The target is a PepSY domain-containing protein from Acidobacteriaceae.

Target sequence: MKKLVVPTVLMLASSVACYADADKKITEAQLPAAVRATAQRETSGAMVKGYLTEIERGARVYEVETMVSGHSRDLQISADGTLTEVEEEVPFDRLSASVKAGLMAKAKDAKIVKVESLTKRGKLVAYEGSTVKGSHHGEVQVGPDGQPLSHEE

Starting nanobody, numbered sequentially along the chain: DVQLVESGGGLVQAGGSLRLSCAASGFTFSILADYWGRQAPGKGREWVSGIDLKNGDKAYASSVKGRFTISRDNAKNTLYLQMNNLKPEDTALYYCVKMVLYYDEEVGGSVLELYWGQGTQVTVSS

Structure prediction before any mutation:
């Protein structure tokens, strides 16, 4: 769901332990029945790469990572089986001119190495670009028509 | 080898017009889009207008929409910006920018990257 950032590094260095809530790999059989039904329905025709679970804002959520026609399409499903988010890779030449311009303005002098659409509860809410500048990896987001967003989606 | 040459800037009174040009040569990359960017005094760089080279779609920043027109002469490999009804707040260094697509072996895939020209100054007096 969040993007790939460099791994958790770290282990702690010294005196301070810093944690983020980490995804945990699970099997299809470990999905609750409502989640599994949604996953099976929504990934028809896809290659499933795996399943994850994490706590997000106090609630258990499930992720299904897939590939469709060579592009990633990752789903987030709530414990009651509702499909809440879809992150799907978009080829660069299928982006609209306004989305390209918005991502360019946000990325500045970084390279954009991947763009994903983010759909929440059936509505496209953002495009997210993964960026690289030297050894630094980052992300930029714009709205559906390339506009700046006041909050991260 | 790669060259972007902007021209057409200058001093003009408010309400006037200018036409910027950008001639490009030497690119061996696939170019996905052309843009005009600008940098006004005391501000960072911002985009002004863009044109998708595959389908011709155009986009404009809200501050210039209706006053500026981007166009391109493919035979001459030249990008244009027609600027009408200029205002003092249009005063800036204007850049020709190309969005290039290429395979990056270190990333292991295709990337988008921007190539910026040196800029041409537009000054609009009141």
């Amino acid at each position: 769901m969040k993007k790939l950032v460099v791994p958790t590094v770290l282990m702690l260095a010294s005196s301070v332990a810093c944690y983020a809530d980490a995804d945990k790999k699970i099997t299809e059989a470990q999905l609750p029945a409502a989640v599994r039904a949604t996953a099976q329905r929504e990934t028809s025709g896809a290659m499933v790469k795996g399943y994850l679970t994490e706590i997000e804002r106090g609630a258990r959520v499930y992720e299904v990572e897939t590939m469709v026609s060579g592009h990633s399409r990752d789903l987030q499903i709530s414990a009651d089986g509702t499909l809440t988010e879809v992150e799907e890779e978009v080829p660069f030449d299928r982006l609209s001119a306004s989305v390209k311009a918005g991502l360019m303005a946000k990325a500045k002098d970084a390279k954009i190495v991947k763009v994903e659409s983010l759909t929440k509860r059936g509505k496209l809410v953002a495009y997210e670009g993964s960026t690289v500048k030297g050894s630094h990896h980052g992300e930029v987001q714009v709205g559906p028509d390339g506009q700046p967003l006041s909050h991260e989606e | 080898d790669v060259q972007l040459v902007e021209s057409g800037g200058g001093l003009v009174q408010a309400g006037g017009s200018l036409r910027l040009s950008c001639a490009a040569s030497g690119f061996t990359f696939s170019i996905l889009a052309d843009y005009w960017g600008r940098q006004a005094p005391g501000k960072g760089r911002e985009w002004v207008s863009g044109i998708d080279l595959k389908n011709g779609d155009k986009a404009y920043a809200s501050s210039v929409k209706g006053r500026f027109t981007i166009s391109r002469d493919n035979a001459k490999n030249t990008l244009y910006l027609q600027m009408n009804n200029l205002k003092p707040e249009d005063t800036a260094l204007y850049y020709c920018v190309k969005m290039v697509l290429y395979y990056d072996e270190e990333v292991g895939g295709s990337v988008l990257e921007l190539y910026w020209g040196q800029g041409t100054q537009v000054t609009v007096s009141s």

None of these binders has been made or tested; structures and outcomes alike are computed.

The first step is Asp57→Tyr/Glu113→Asp. The binder's Asp57, in CDR2, grazes target Ala97, while Glu113, in CDR3, packs against target Lys111. Modelling suggests the pair may render the binder less potent than the starting design, which remains the incumbent. Tyr57 finds no steady partner, and Asp113 only brushes target Met104 and Lys111. The binder's Ala59 loses its packing and Tyr102 its hydrogen bond to Lys111. Aspartate's shorter reach may contribute, but either replacement could be responsible.

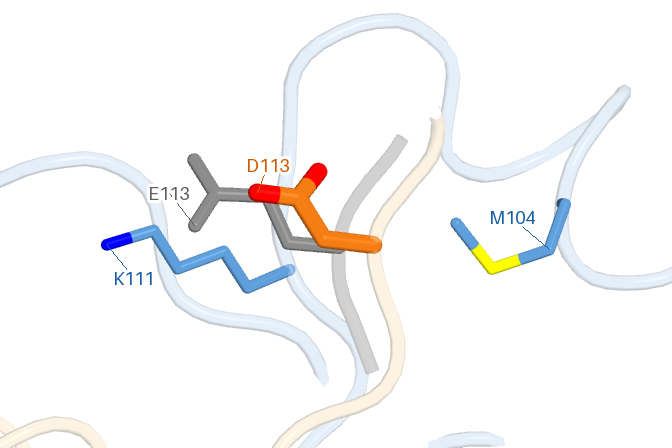
Glu113→Asp beside target Met104 and Lys111, with the old side chain gray, the new one orange and target residues blue. In every panel, a dashed line is a polar contact in that particular model; some don't hold up in repeat predictions, and the text doesn't count them.

Met99→Tyr/Leu114→Trp alters CDR3 residues that rest on Lys100 and Met104 of a target helix, respectively. The prediction is that this makes a far looser binder than the incumbent. No reliable pose emerges, perhaps because one or both rings are too bulky to lie against the helix.

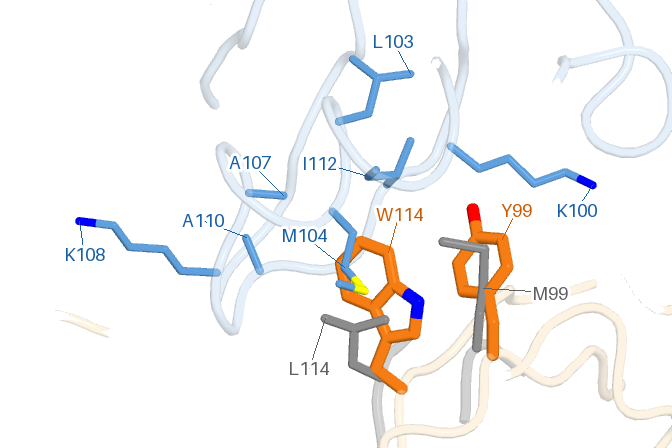
Met99→Tyr/Leu114→Trp overlaid on the incumbent's pose, near target Lys100 and Met104.

In Leu32→Trp/Leu112→Lys, the CDR1 leucine lightly touches target Phe92 and Lys100. Leu112, in CDR3, packs on Phe92 and forms a backbone-to-backbone hydrogen bond with Ile112 of a target strand. The computed verdict is sharply weakened binding. The variant cannot be placed with confidence. Burying a charge beside Phe92 would be costly, although the tryptophan may also interfere.

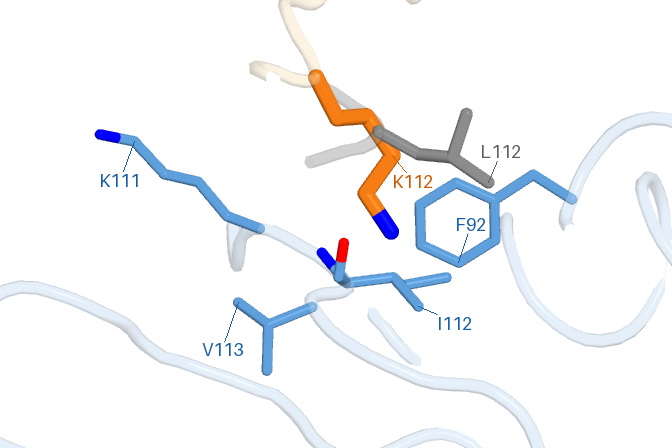
Leu112→Lys overlaid on the incumbent's pose, with target Phe92, Lys111, Ile112 and Val113.

Asp52→Asn changes a CDR2 residue that forms a salt bridge with target Lys100. This replacement greatly decreases predicted affinity, and no dependable pose is found. Asparagine keeps nearly the same shape but lacks the negative charge, so the charge pairing appears to anchor the interface.

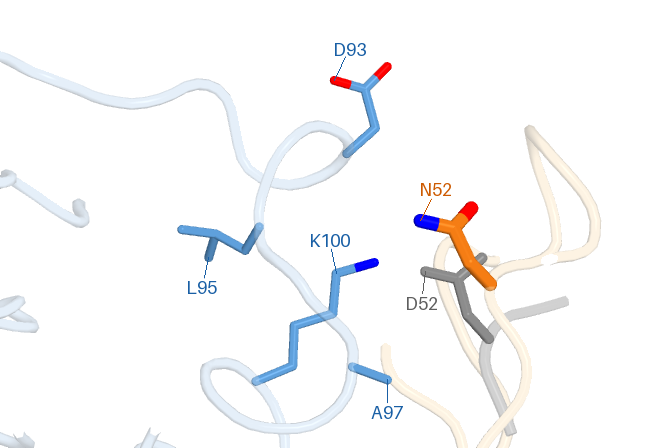
Asp52→Asn with target Asp93, Leu95, Ala97 and Lys100.

Glu113→Tyr returns to the binder residue lying against target Lys111. In silico, affinity declines relative to the incumbent. Tyrosine still packs on the lysine, but the binder's Tyr102 loses its hydrogen bond there. Given the earlier aspartate variant, this site may prefer glutamate's combination of length and negative charge.

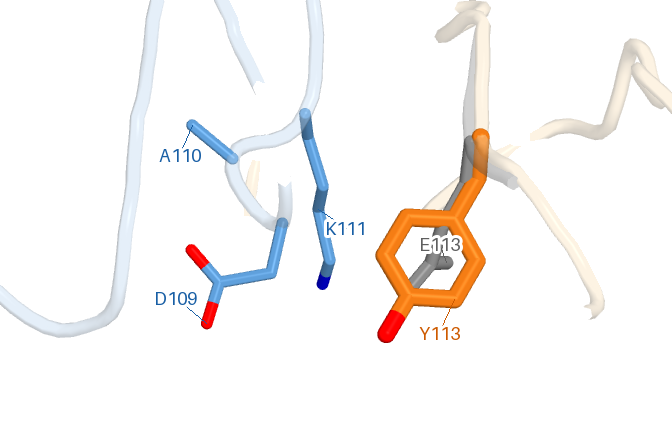
Glu113→Tyr beside target Asp109, Ala110 and Lys111.

Leu114→Pro replaces a CDR3 side chain that packs on target Met104. The model suggests this may render the binder more potent, and the variant becomes the incumbent. Proline keeps the Met104 contact and adds target Asp109. Elsewhere, the binder's Leu32, Ala33 and Trp47 gain packing on target Asp93, Lys100 and Gly102, respectively. A more compact residue plausibly lets the surfaces settle closer together.

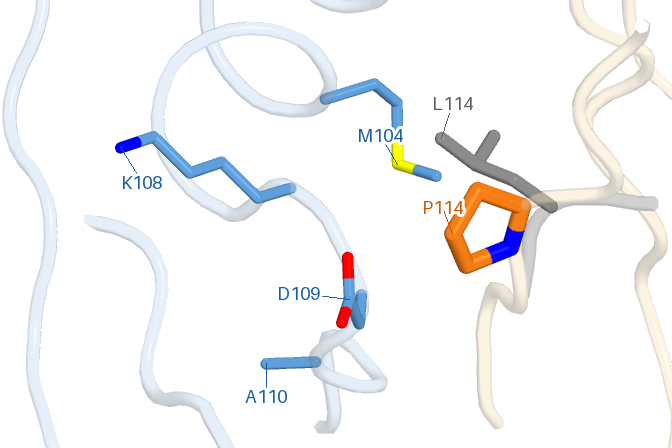
Leu114→Pro with target Met104, Lys108, Asp109 and Ala110.

Ser110→Thr concerns a CDR3 residue that skims target Phe92, Ile112 and Val113. The predicted binding is neither tighter nor looser, so the incumbent stays. Threonine packs on Phe92, but the binder's Ala33 slips from target Lys100 and Met99 from target Ala101. The gain and losses may cancel.

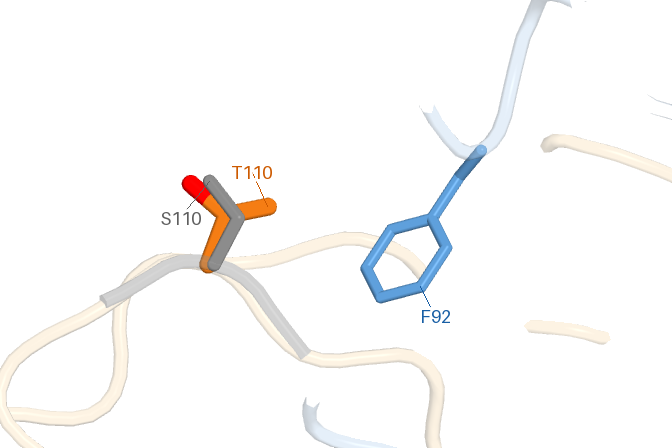
Ser110→Thr beside target Phe92.

Leu112→Phe changes the binder residue that packs on target Phe92 and pairs with the backbone of target Ile112. The computed call is weaker binding than the incumbent's. The ring preserves both interactions and adds packing on target Lys100, Met104 and Ile112. However, the binder's Ala33 loses target Lys100, and Val111 loses target Val113. The extra bulk may gain its contacts by displacing its neighbors.

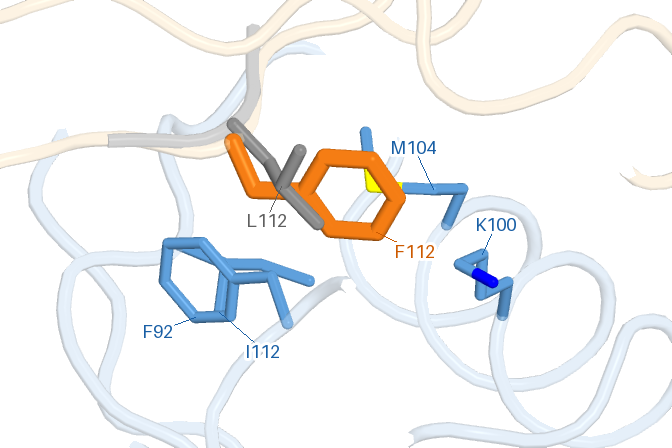
Leu112→Phe among target Phe92, Lys100, Met104 and Ile112.

Pro114→Asp exchanges the proline resting on target Met104 and Asp109. The change is predicted to decrease affinity severely, and it yields no credible pose. A carboxylate is probably ill suited to sitting between a hydrophobic methionine and another acid.

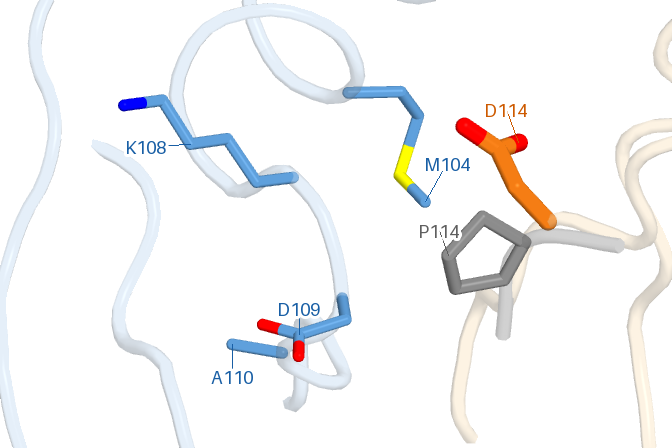
Pro114→Asp with target Met104, Lys108, Asp109 and Ala110.

Met99→Ile/Ser110→Asn involves two CDR3 residues. Met99 packs on target Lys100, Ala101 and Met104, while Ser110 lies at the fringe of target Phe92, Ile112 and Val113. In silico, affinity improves, and this design becomes the incumbent. Ile99 keeps Lys100 and Met104 but not Ala101, and Asn110 remains as peripheral as the serine. The contacts do not explain the gain; isoleucine's lower flexibility might help, but neither replacement is tried alone.

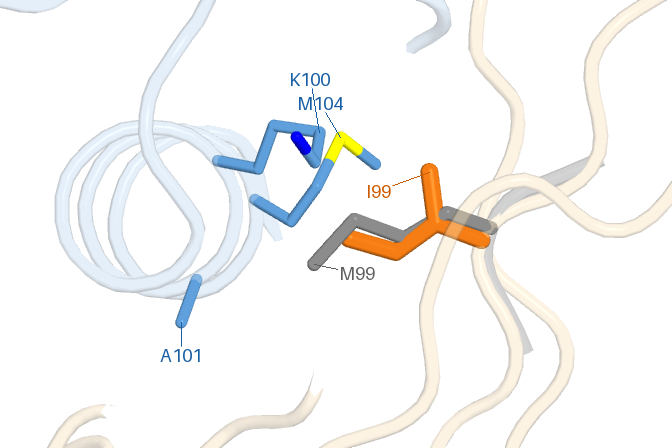
Met99→Ile against target Lys100, Ala101 and Met104.

The next step, also in CDR3, is Leu101→Ile/Pro114→Ser. The leucine packs on target Phe92, and the proline on target Met104 and Asp109. The pair may render the binder more potent, according to the model, and both replacements are carried forward. Ile101 retains Phe92, whereas Ser114 only grazes target Met104 and Lys108. Credit cannot be divided, but position 114 seems to need little packing of its own when its residue is small and uncharged.

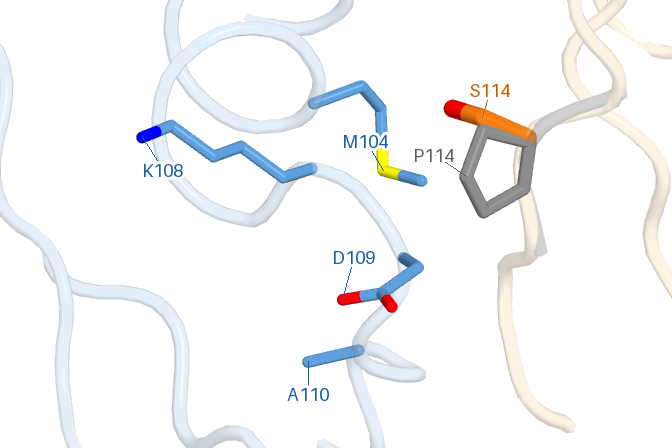
Pro114→Ser with target Met104, Lys108, Asp109 and Ala110.

Lys54→Ile/Asp57→Glu alters CDR2, where the lysine forms a salt bridge with target Asp93 and the aspartate brushes target Ala97. The variant is expected to bind about as tightly as the incumbent and is not adopted. Ile54 has no steady contact, but the longer Glu57 packs on target Ser96 and Ala97 and hydrogen-bonds to the Ala97 backbone. The binder's Trp116 also reaches target Asp109. These gains may offset the salt bridge, or that bridge may contribute little.

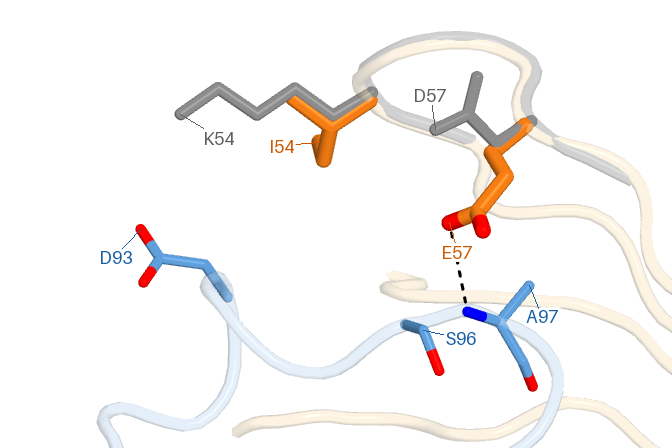
Lys54→Ile/Asp57→Glu near target Asp93, Ser96 and Ala97.

Ser114→Arg lengthens a binder side chain that makes only glancing contact with target Met104 and Lys108. The computed verdict is much weaker binding. Arginine packs on Met104, and the binder's Lys54 gains packing on target Asp93. However, Tyr35 in CDR1 loses both Met104 and its hydrogen bond to the backbone of target Ala105, while framework Trp47 loses target Gly102. The long, charged side chain may lever these aromatics away from the helix.

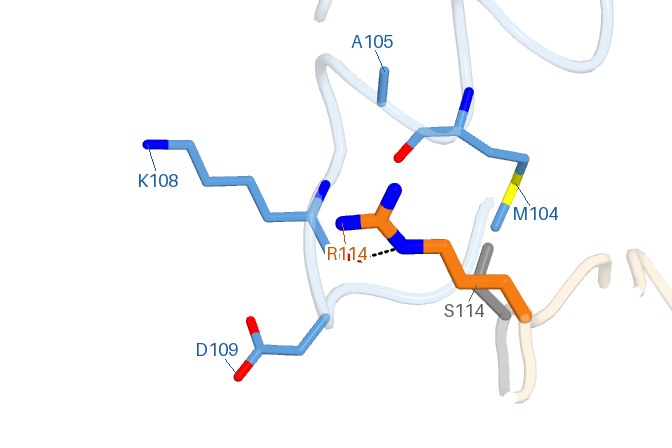
Ser114→Arg with target Met104, Ala105, Lys108 and Asp109.

Tyr35→Leu/Ser114→Glu changes that serine again, along with the tyrosine that covers target Ala101, Met104 and Ala105 and hydrogen-bonds to the Ala105 backbone. Together they decrease predicted affinity drastically. No trustworthy pose results. Leucine cannot supply the hydrogen bond, and glutamate puts an acid where aspartate fared poorly, so either might suffice.

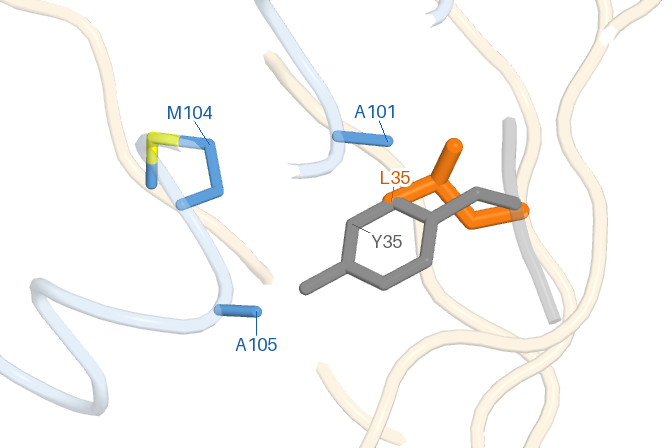
Tyr35→Leu beside target Ala101, Met104 and Ala105.

Leu112→Trp acts on the binder leucine that now packs on target Phe92 and Met104, with its backbone bonded to target Ile112. In silico, affinity falls far below the incumbent's. Tryptophan keeps these interactions and also reaches target Leu95, Lys100, Leu103, Ile112 and Val115. The contacts alone do not account for the decline, but the trend from leucine through phenylalanine to tryptophan suggests an overfilled pocket.

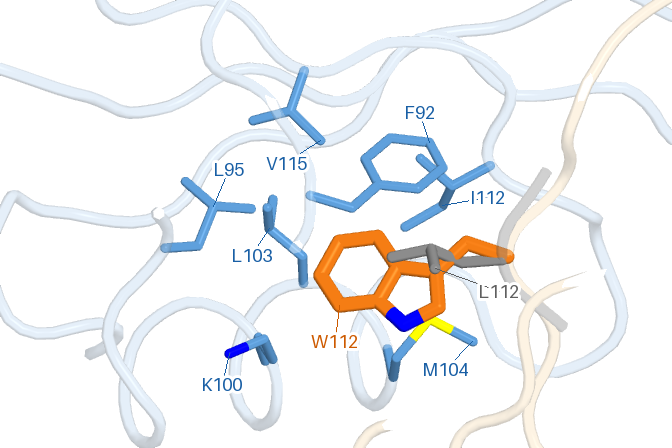
Leu112→Trp among target Phe92, Leu95, Lys100, Leu103, Met104, Ile112 and Val115.

In Gly50→Phe/Tyr102→Asn, the CDR2 glycine lies just within reach of target Ala97, and the CDR3 tyrosine by now only brushes target Lys111. Modelling suggests the pair may render the binder far less potent. Phe50 packs on target Ala97 and Ser98, Asn102 holds no steady contact, and the binder's Leu112 gains packing on target Ile112. As with Arg114, Tyr35 loses target Met104 and the Ala105 hydrogen bond, and Trp47 loses target Gly102. The new ring may act as a wedge, though its effect is not isolated.

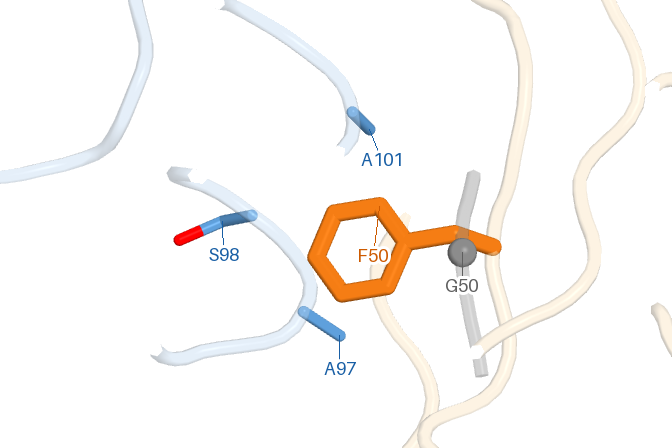
Gly50→Phe beside target Ala97, Ser98 and Ala101.

Asp52→Tyr revisits the binder's salt bridge to target Lys100. The prediction is a far looser binder than the incumbent. Tyrosine merely grazes target Asp93 and Lys100. The binder's Ser114 and Trp116 gain packing on target Met104 and Ala105, respectively, but Tyr35 and Trp47 suffer the same losses as in the previous step. Like asparagine, tyrosine lacks the negative charge, which is the likeliest common cause.

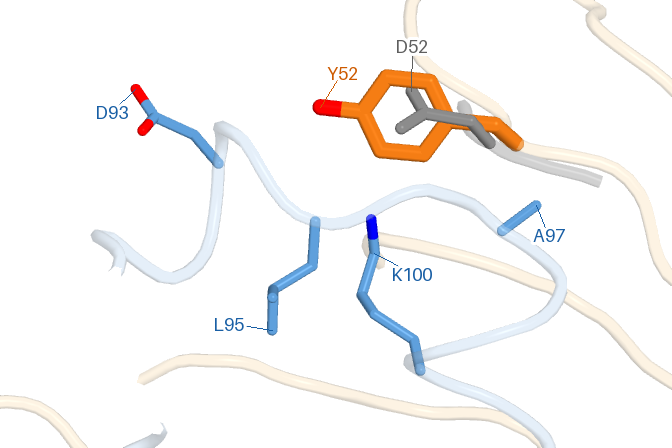
Asp52→Tyr with target Asp93, Leu95, Ala97 and Lys100.

The best design overall carries Met99→Ile/Leu101→Ile/Ser110→Asn/Leu114→Ser. It has a confidently modelled interface and is predicted to bind far better than the starting nanobody.

Final sequence: DVQLVESGGGLVQAGGSLRLSCAASGFTFSILADYWGRQAPGKGREWVSGIDLKNGDKAYASSVKGRFTISRDNAKNTLYLQMNNLKPEDTALYYCVKIVIYYDEEVGGNVLESYWGQGTQVTVSS

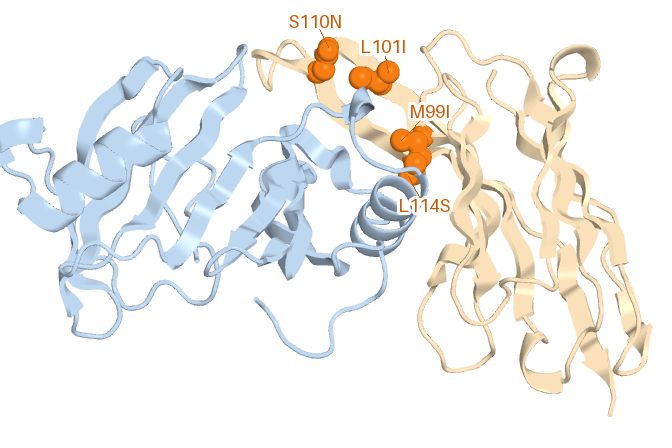
The final complex, with the target pale blue, the binder pale orange and the side chains that differ from the start as orange spheres.

Against this target, the predictions favor a binder that lies close along the helix bearing Lys100 and Met104 while pairing with the strand at Ile112. They favor aspartate at binder position 52, opposite target Lys100, and glutamate at 113, against target Lys111, which also forms a salt bridge with the binder's Asp104. Tyr35 and Trp47 supply aromatic cover for the helix, with Tyr35 hydrogen-bonded to the target's Ala105 backbone. The binder's Lys54 bridges to target Asp93 but appears more replaceable.

The hydrophobic positions of CDR3 do best with medium aliphatic side chains: isoleucine at 99 against target Lys100 and Met104, isoleucine at 101 against target Phe92, and leucine at 112 between Phe92 and Met104. Binder position 114 favors something small and uncharged, such as serine or proline. The predictions discourage neutralizing Asp52, placing a charge at 114 or putting an aromatic ring at 112 and, less certainly, adding bulk at 50 or 99. Throughout, a side chain that touches more of the target does not necessarily improve predicted binding, particularly when its neighbors lose contact.